User: The target is an MBL fold metallo-hydrolase from Leptotrichiaceae.

Target sequence: MEIIRFENYDYISNTYIIKSEDKIYVVDPGSKDMSRVIEYLKENKLDLTAILLTHGHFDHILGLPEILTYKNVDVYIYDTEKDFLFDEKLSVLLWAQTNQSYLNPCLENANIITLKEGDIVDKFEIIHTPGHTSGSICYYNSEDKILISGDTMFKNGYGRVDLPTGSSEDMWKSIGKILKLDKETVIYPGHGDDTTVSKEYSFYYAGY

Starting minibinder: MSSEKNREFYLSVRRRFFEIILKNDDEELKDEATRVFASFDEYYDENREGVSAEKVEEYEKRLEEILKR

Computed backbone of the complex, before any changes:
């Protein structure tokens, strides 16, 4: 499994392209400008399979109109997090200086597939990791030792818990879930650089 | 100095919390420890200028009691 990171210029979130044999995924298309992602797909003749969402905040979903116009593929999201796609107060879409009318047209024709804890998408097991939002998830490939953590865990940090549906208690429990994973697991976060479970274990347990 | 002492208290309580979480499979015990630590984390955020030794001892005792089970 190969992972390509695109750090978005507008809100500094990470969008990933995942290549899993012949299956191609876009994770968290978080910018109004997905041109680098689309050009990468075209130049490399990659046939997009689906969109994977870690959670429903604006800086992880703003690219949905552009990507779905390019190819109308299935959109995966946690069951209760789907509400964020249709509620600008939950997604905090105002912070992107836009409103729900920006997203609704592409969503009306989208095929949205909802996920639950333990579901399998390709080689990923879904881990429900509430805290940043109540329906935040990680995508875990135990074979290749890869975790797509969204805004649950960053390098030396974790997502804020003070926005709608956030919970400090849930976040600490979710951090514990991640720290129990295979120590060699590489964590690809929603913001910033990748890390490992081993490094974050040291950060949280030893305080480095 | 006060800031460094407070950080040492915070890390001590956090380490105790993770000792419970990482070594136990009992979901009710882990949930209880998480509620205790989340309460302490919130207290710490609100009191960074002066953490009460009595409060730290209270939280450490609560986590120690959980760890013994």
């Amino acid at each position: 499994m190969e992972i390509i990171r695109f750090e978005n210029y507008d809100y500094i979130s990470n969008t990933y392209i995942i290549k899993s044999e012949d299956k191609i995924y876009v994770v968290d298309p978080g910018s109004k400008d997905m041109s680098r992602v689309i050009e990468y797909l075209k130049e490399n003749k990659l046939d997009l399979t689906a969109i994977l969402l870690t959670h429903g905040h604006f800086d992880h979903i703003l690219g949905l109109p552009e990507i779905l116009t390019y190819k109308n593929v299935d959109v995966y999201i946690y069951d209760t997090e789907k509400d964020f796609l249709f509620d600008e107060k939950l997604s905090v879409l105002l912070w992107a200086q836009t409103n729900q009318s920006y997203l609704n047209p592409c969503l009306e024709n989208a095929n949205i597939i909802t996920l639950k804890e333990g579901d399998i998408v390709d080689k990923f097991e879904i881990i429900h990791t509430p805290g940043h939002t109540s329906g935040s998830i990680c995508y875990y490939n135990s074979e290749d030792k890869i975790l797509i953590s969204g805004d649950t865990m960053f390098k030396n940090g974790y997502g804020r818990v003070d926005l709608p549906t956030g919970s400090s208690e849930d976040m600490w429990k979710s951090i514990g879930k991640i720290l129990k994973l295979d120590k060699e697991t590489v964590i690809y976060p929603g913001h910033g650089d990748d890390t490992t479970v081993s490094k974050e274990y040291s950060f949280y347990y030893a305080g480095y | 100095m006060s800031s460094e002492k407070n950080r040492e208290f915070y890390l001590s309580v956090r380490r105790r919390f993770f000792e419970i979480i990482l070594k136990n499979d009992d979901e009710e015990l882990k949930d209880e420890a998480t509620r205790v630590f989340a309460s302490f984390d919130e207290y710490y955020d609100e009191n960074r200028e002066g953490v009460s030794a009595e409060k730290v001892e209270e939280y450490e005792k609560r986590l120690e009691e959980i760890l013994k089970r």

Model: All structures and binding effects discussed here are computed predictions, not measurements.

User: Binder A38 rests against target E169. Is binding weaker or stronger with A38→V?

Model: Stronger, by prediction, so this design becomes the current lead. Valine reaches target S168 as well as E169. Its extra bulk probably fills space there, outweighing the lost contacts of binder R35 with E169 and binder D41 with target W172.

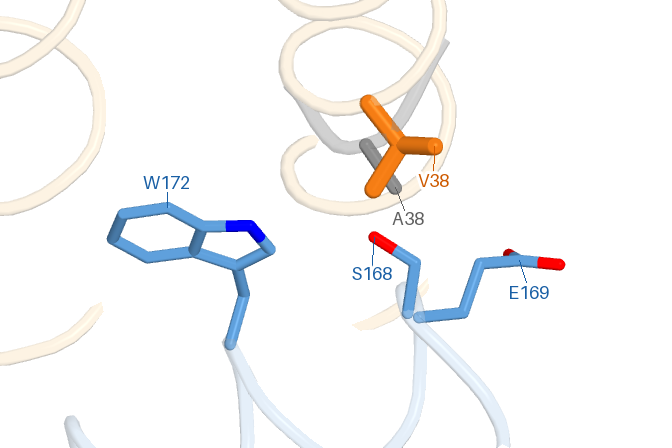
A38→V, with the old side chain gray, the new one orange, and target S168, E169 and W172 blue. Only one of the repeated predictions is pictured each time, with dashes for its possible hydrogen bonds; the text follows the consensus of the predictions, so the two can differ.

User: Binder K30 lies near target K180, and T34 meets target E169 and K173. True or false: K30→A + T34→A binds about as well as the current lead?

Model: False; it is predicted to bind better, and both substitutions carry forward with V38. A34 keeps threonine's partners, A30 grazes K173, and binder R35 regains E169. Removing repulsion between the lysines may help, though neither substitution is tested alone.

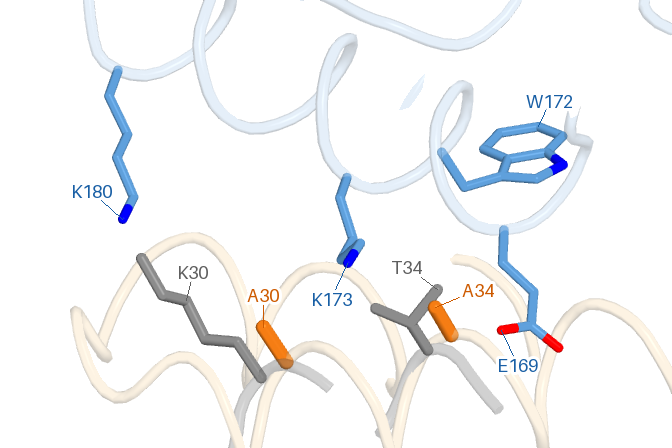
K30→A + T34→A with target E169, W172, K173 and K180.

User: Binder R14 lies against target W172 and Y204 and hydrogen-bonds to the F203 and Y204 backbone, while binder D41 now only brushes W172. Is the target held less tightly after R14→V + D41→I?

Model: Yes, far less tightly in the model. V14 hardly reaches Y204, and I41 has no lasting contact. Losing arginine's reach and hydrogen bonds is the likely cause, although I41 may contribute.

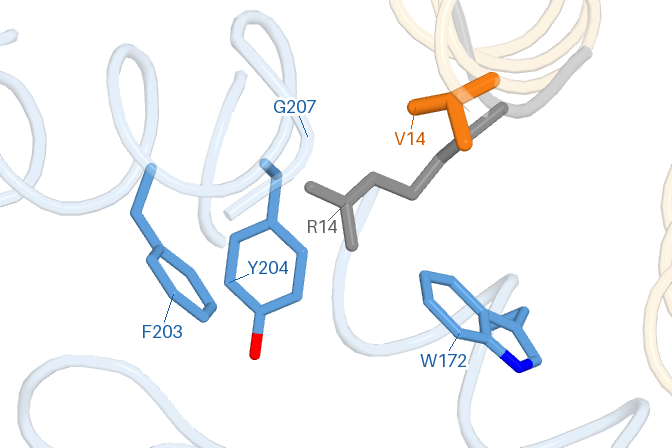
R14→V with target W172, F203, Y204 and G207.

User: Binder L22 nestles against target L179, Y201 and Y205, and D31 forms a salt bridge with target K173. Would L22→F + D31→E strengthen the grip?

Model: No, the predicted grip is much weaker. No reliable bound arrangement emerges, so contacts cannot explain it. The ring may crowd leucine's site, or the longer acid may pair poorly.

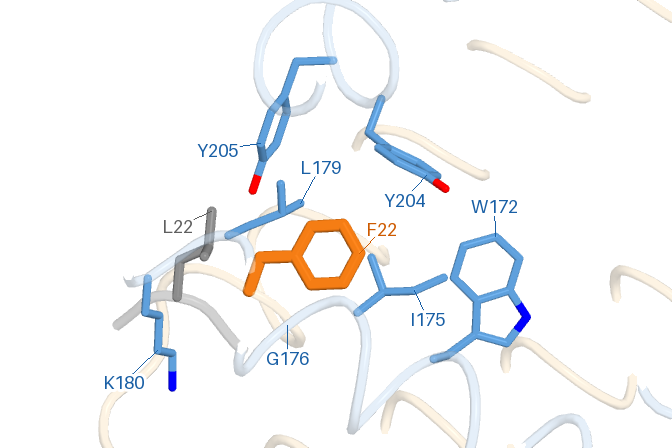
L22→F amid target residues including L179, K180 and Y205.

User: Binder E19 leans on target Y205. Weaker or stronger with E19→K?

Model: Neither, as modelled, so the current lead stays. K19 only skims Y205, while binder E27 gains a salt bridge to target K173. The charge at position 19 seems to matter little.

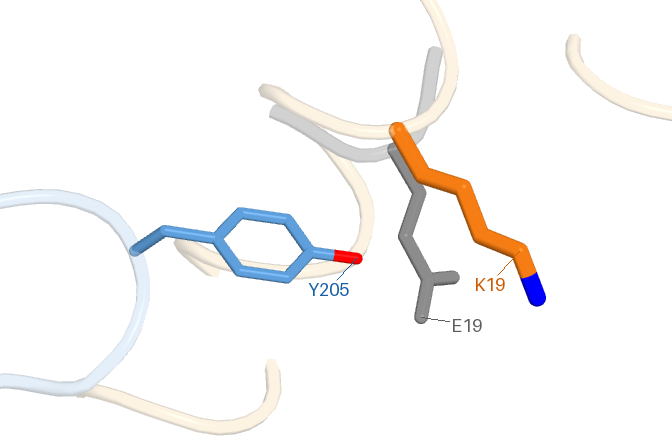
E19→K beside target Y205.

User: Binder F37 sits against target W172. True or false: F37→L leaves binding about the same?

Model: False; computed binding is far worse, and the binder cannot be placed with confidence. Leucine is also hydrophobic, which suggests that W172 needs the broad, flat surface of a ring.

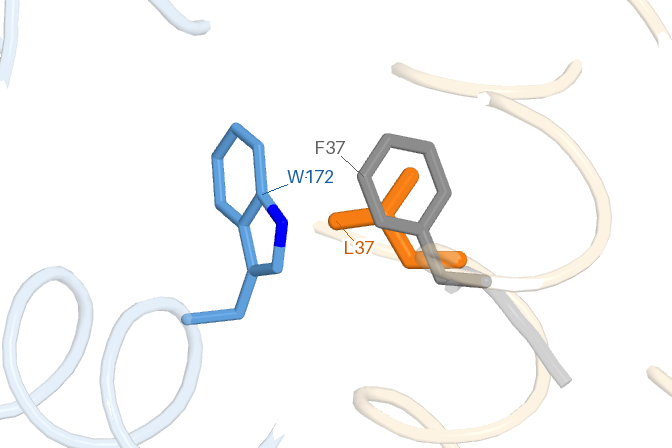
F37→L beside target W172.

User: Binder I21 covers target G176, and its backbone hydrogen-bonds to target K180. Does I21→A loosen the hold?

Model: Yes, the predicted hold is looser. The backbone bond survives, but the G176 contact goes. Glycine has no side chain, so it probably leaves a hollow that isoleucine fills and alanine cannot.

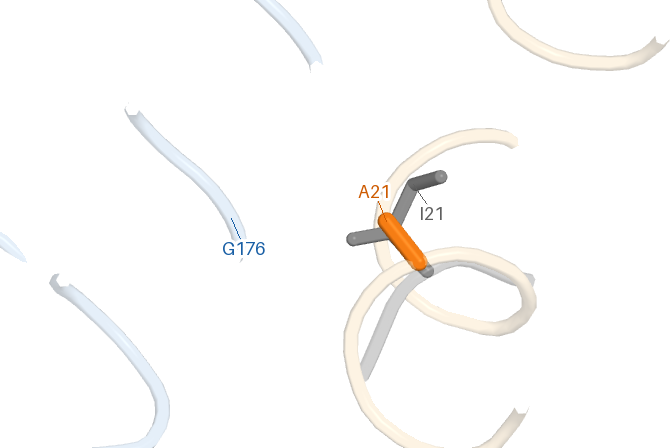
I21→A beside target G176.

User: N24, in the binder's loop, also hydrogen-bonds to target K180 through its backbone. Would N24→D tighten the grip?

Model: No, expected binding stays roughly where it is. D24 keeps that bond, which needs no particular side chain, and its new charge forms no salt bridge.

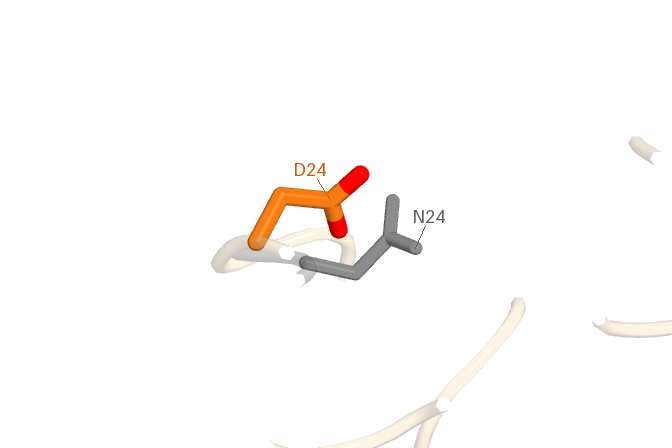
N24→D, with no target residue near enough to draw.

User: Binder F18 touches target W172, I175, L179, Y204 and Y205. Weaker or stronger with F18→V?

Model: Neither, by prediction. Valine loses W172, I175 and L179 but keeps the tyrosines and adds target Y201, while binder E19 gains a hydrogen bond to Y205. These shifts may compensate, though the contacts do not fully explain the tolerance. The current lead keeps F18.

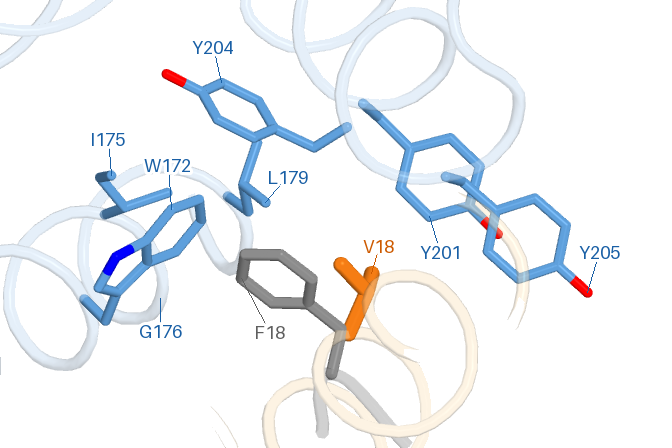
F18→V amid target residues including W172, L179, Y201, Y204 and Y205.

User: Binder R15 lies along target Y205 and hydrogen-bonds to its backbone. True or false: R15→K binds about as well as the current lead?

Model: True, the two are predicted to bind about equally. Lysine still rests on Y205 without the hydrogen bond, so that bond appears dispensable.

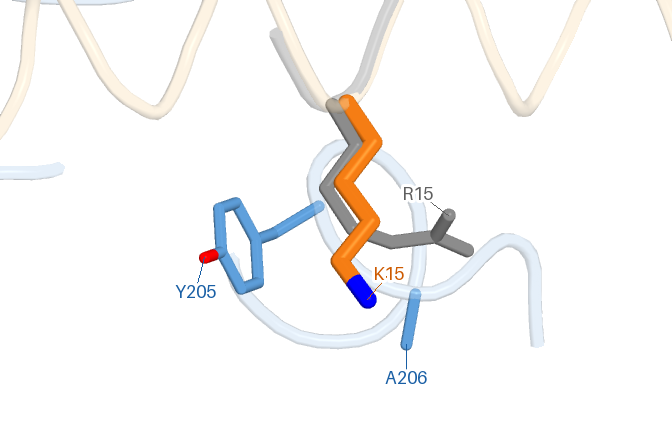
R15→K with target Y205 and A206.

User: Binder R35 contacts target E169. Is the target bound less tightly after R35→Y?

Model: No, about as tightly in the model. Tyrosine also lies against E169, suggesting that this contact does not depend on a positive charge.

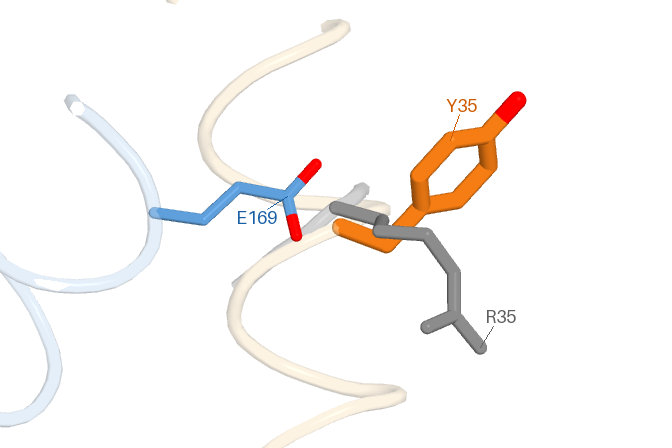
R35→Y beside target E169.

User: With binder R15 on target Y205 and binder I21 over target G176, would R15→V + I21→T strengthen binding?

Model: No, predicted binding falls sharply. V15 touches Y205 without the hydrogen bond, and T21 loses G176, although binder F18 now reaches it. The alanine result points toward position 21, but valine, which favors helices less than arginine does, may add to the cost.

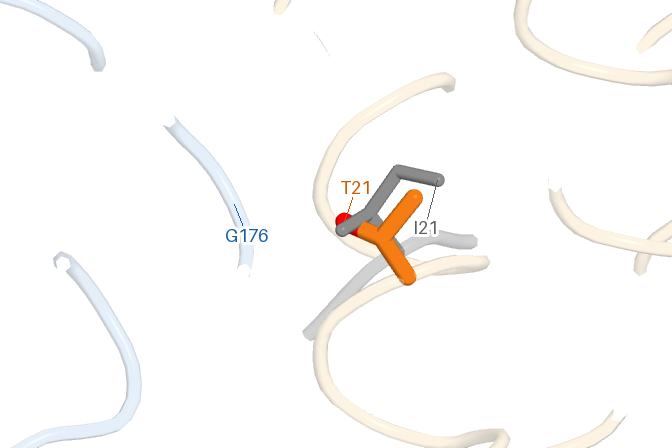
I21→T beside target G176.

User: Binder R14 engages target W172, F203 and Y204, and R35 meets target E169. Weaker or stronger with R14→G + R35→M?

Model: Far weaker, as computed, with no dependable structure for the complex. Since position 35 accepts tyrosine, glycine is the likelier cause: it removes arginine's side chain and may loosen the first helix.

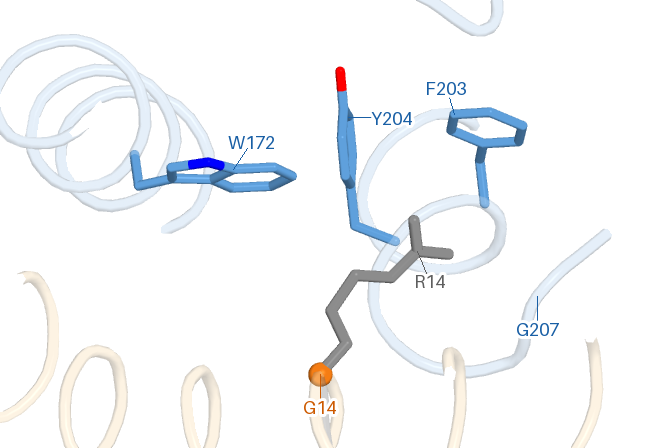
R14→G with target W172, F203, Y204 and G207.

User: Binder L22 spans target L179, Y201 and Y205. True or false: L22→V makes little difference?

Model: False; this design is expected to bind worse. Valine only grazes those residues, along with target G176 and K180, and is probably too short to fill the hydrophobic site.

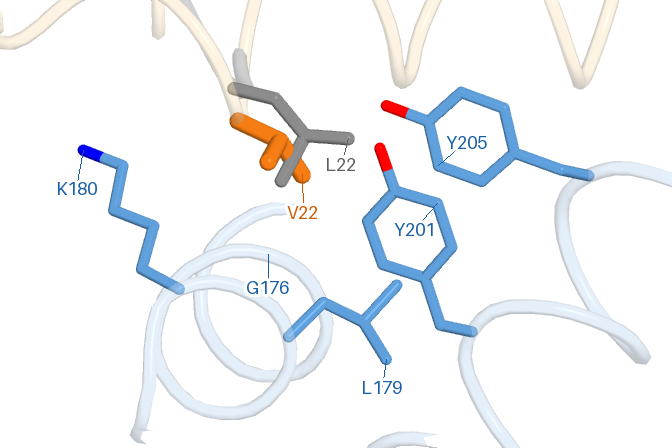
L22→V with target G176, L179, K180, Y201 and Y205.

User: R15→D reverses the charge of the binder residue that hydrogen-bonds to target Y205. Does the hold loosen?

Model: No, the modelled hold is about equal. D15 touches target Y205, G207 and Y208 and hydrogen-bonds to the backbone from A206 to Y208, while binder F18 loses Y205. Gains and losses may cancel, and the current lead keeps R15.

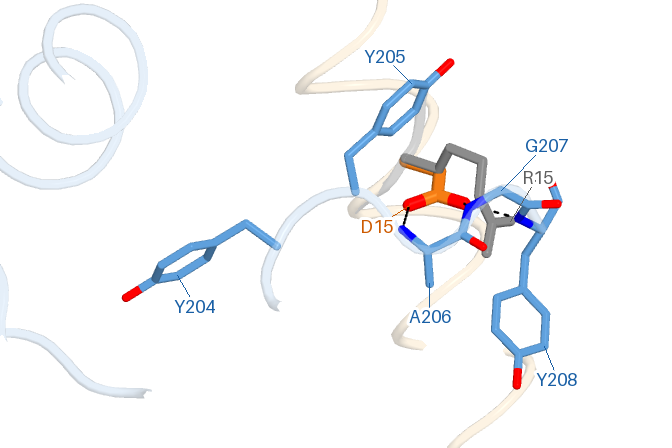
R15→D with target Y204 through Y208.

User: Binder Y10 brushes target W172, and D31 pairs with target K173. Would Y10→L + D31→V improve the grip?

Model: No, it greatly weakens the predicted grip. V31 touches K173 without a salt bridge, L10 has no stable contact, and binder R14 loses W172 and its bond to target F203. New salt bridges from binder E27 and R35 to target K173 and E169 apparently cannot compensate. Either substitution could be responsible.

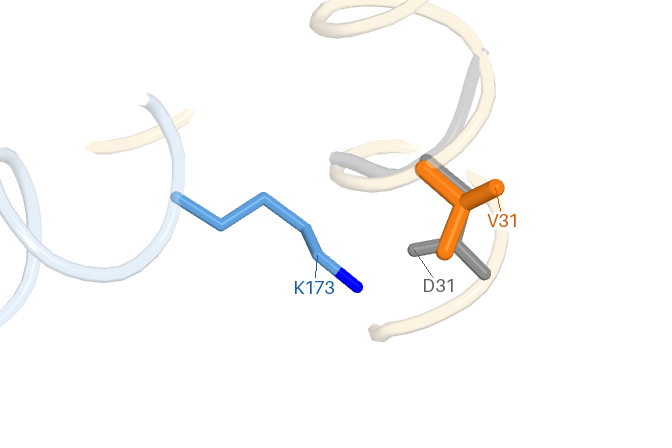
D31→V beside target K173.

User: Which design comes out best overall?

Model: The one carrying K30→A + T34→A + A38→V. It is predicted to bind far better than the start, with a confidently modelled interface.

Final sequence: MSSEKNREFYLSVRRRFFEIILKNDDEELADEAARVFVSFDEYYDENREGVSAEKVEEYEKRLEEILKR

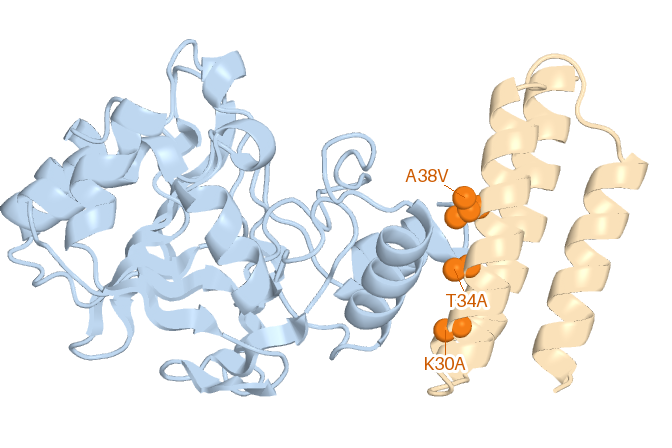
The final complex, with the target pale blue, the binder pale orange and the substituted side chains as orange spheres.

User: What does this target want from a binder?

Model: The predictions favor well-fitted hydrophobic side chains on the binder: an aromatic ring at 37 against target W172, isoleucine at 21 over target G176, and leucine at 22 against target L179, Y201 and Y205. They also favor valine at 38 beside target S168 and E169, and alanines at 30 and 34 as a pair, perhaps because this removes a positive charge near target K180.

Binder R14, bonded to the target backbone, and D31, paired with target K173, look worth keeping, though that evidence comes only from combined substitutions. Binder positions 15, 18, 19, 24 and 35 tolerate the single substitutions tried, without predicted gain. The predictions argue against shortening 21 or 22, removing the ring at 37 and, less certainly, enlarging 22.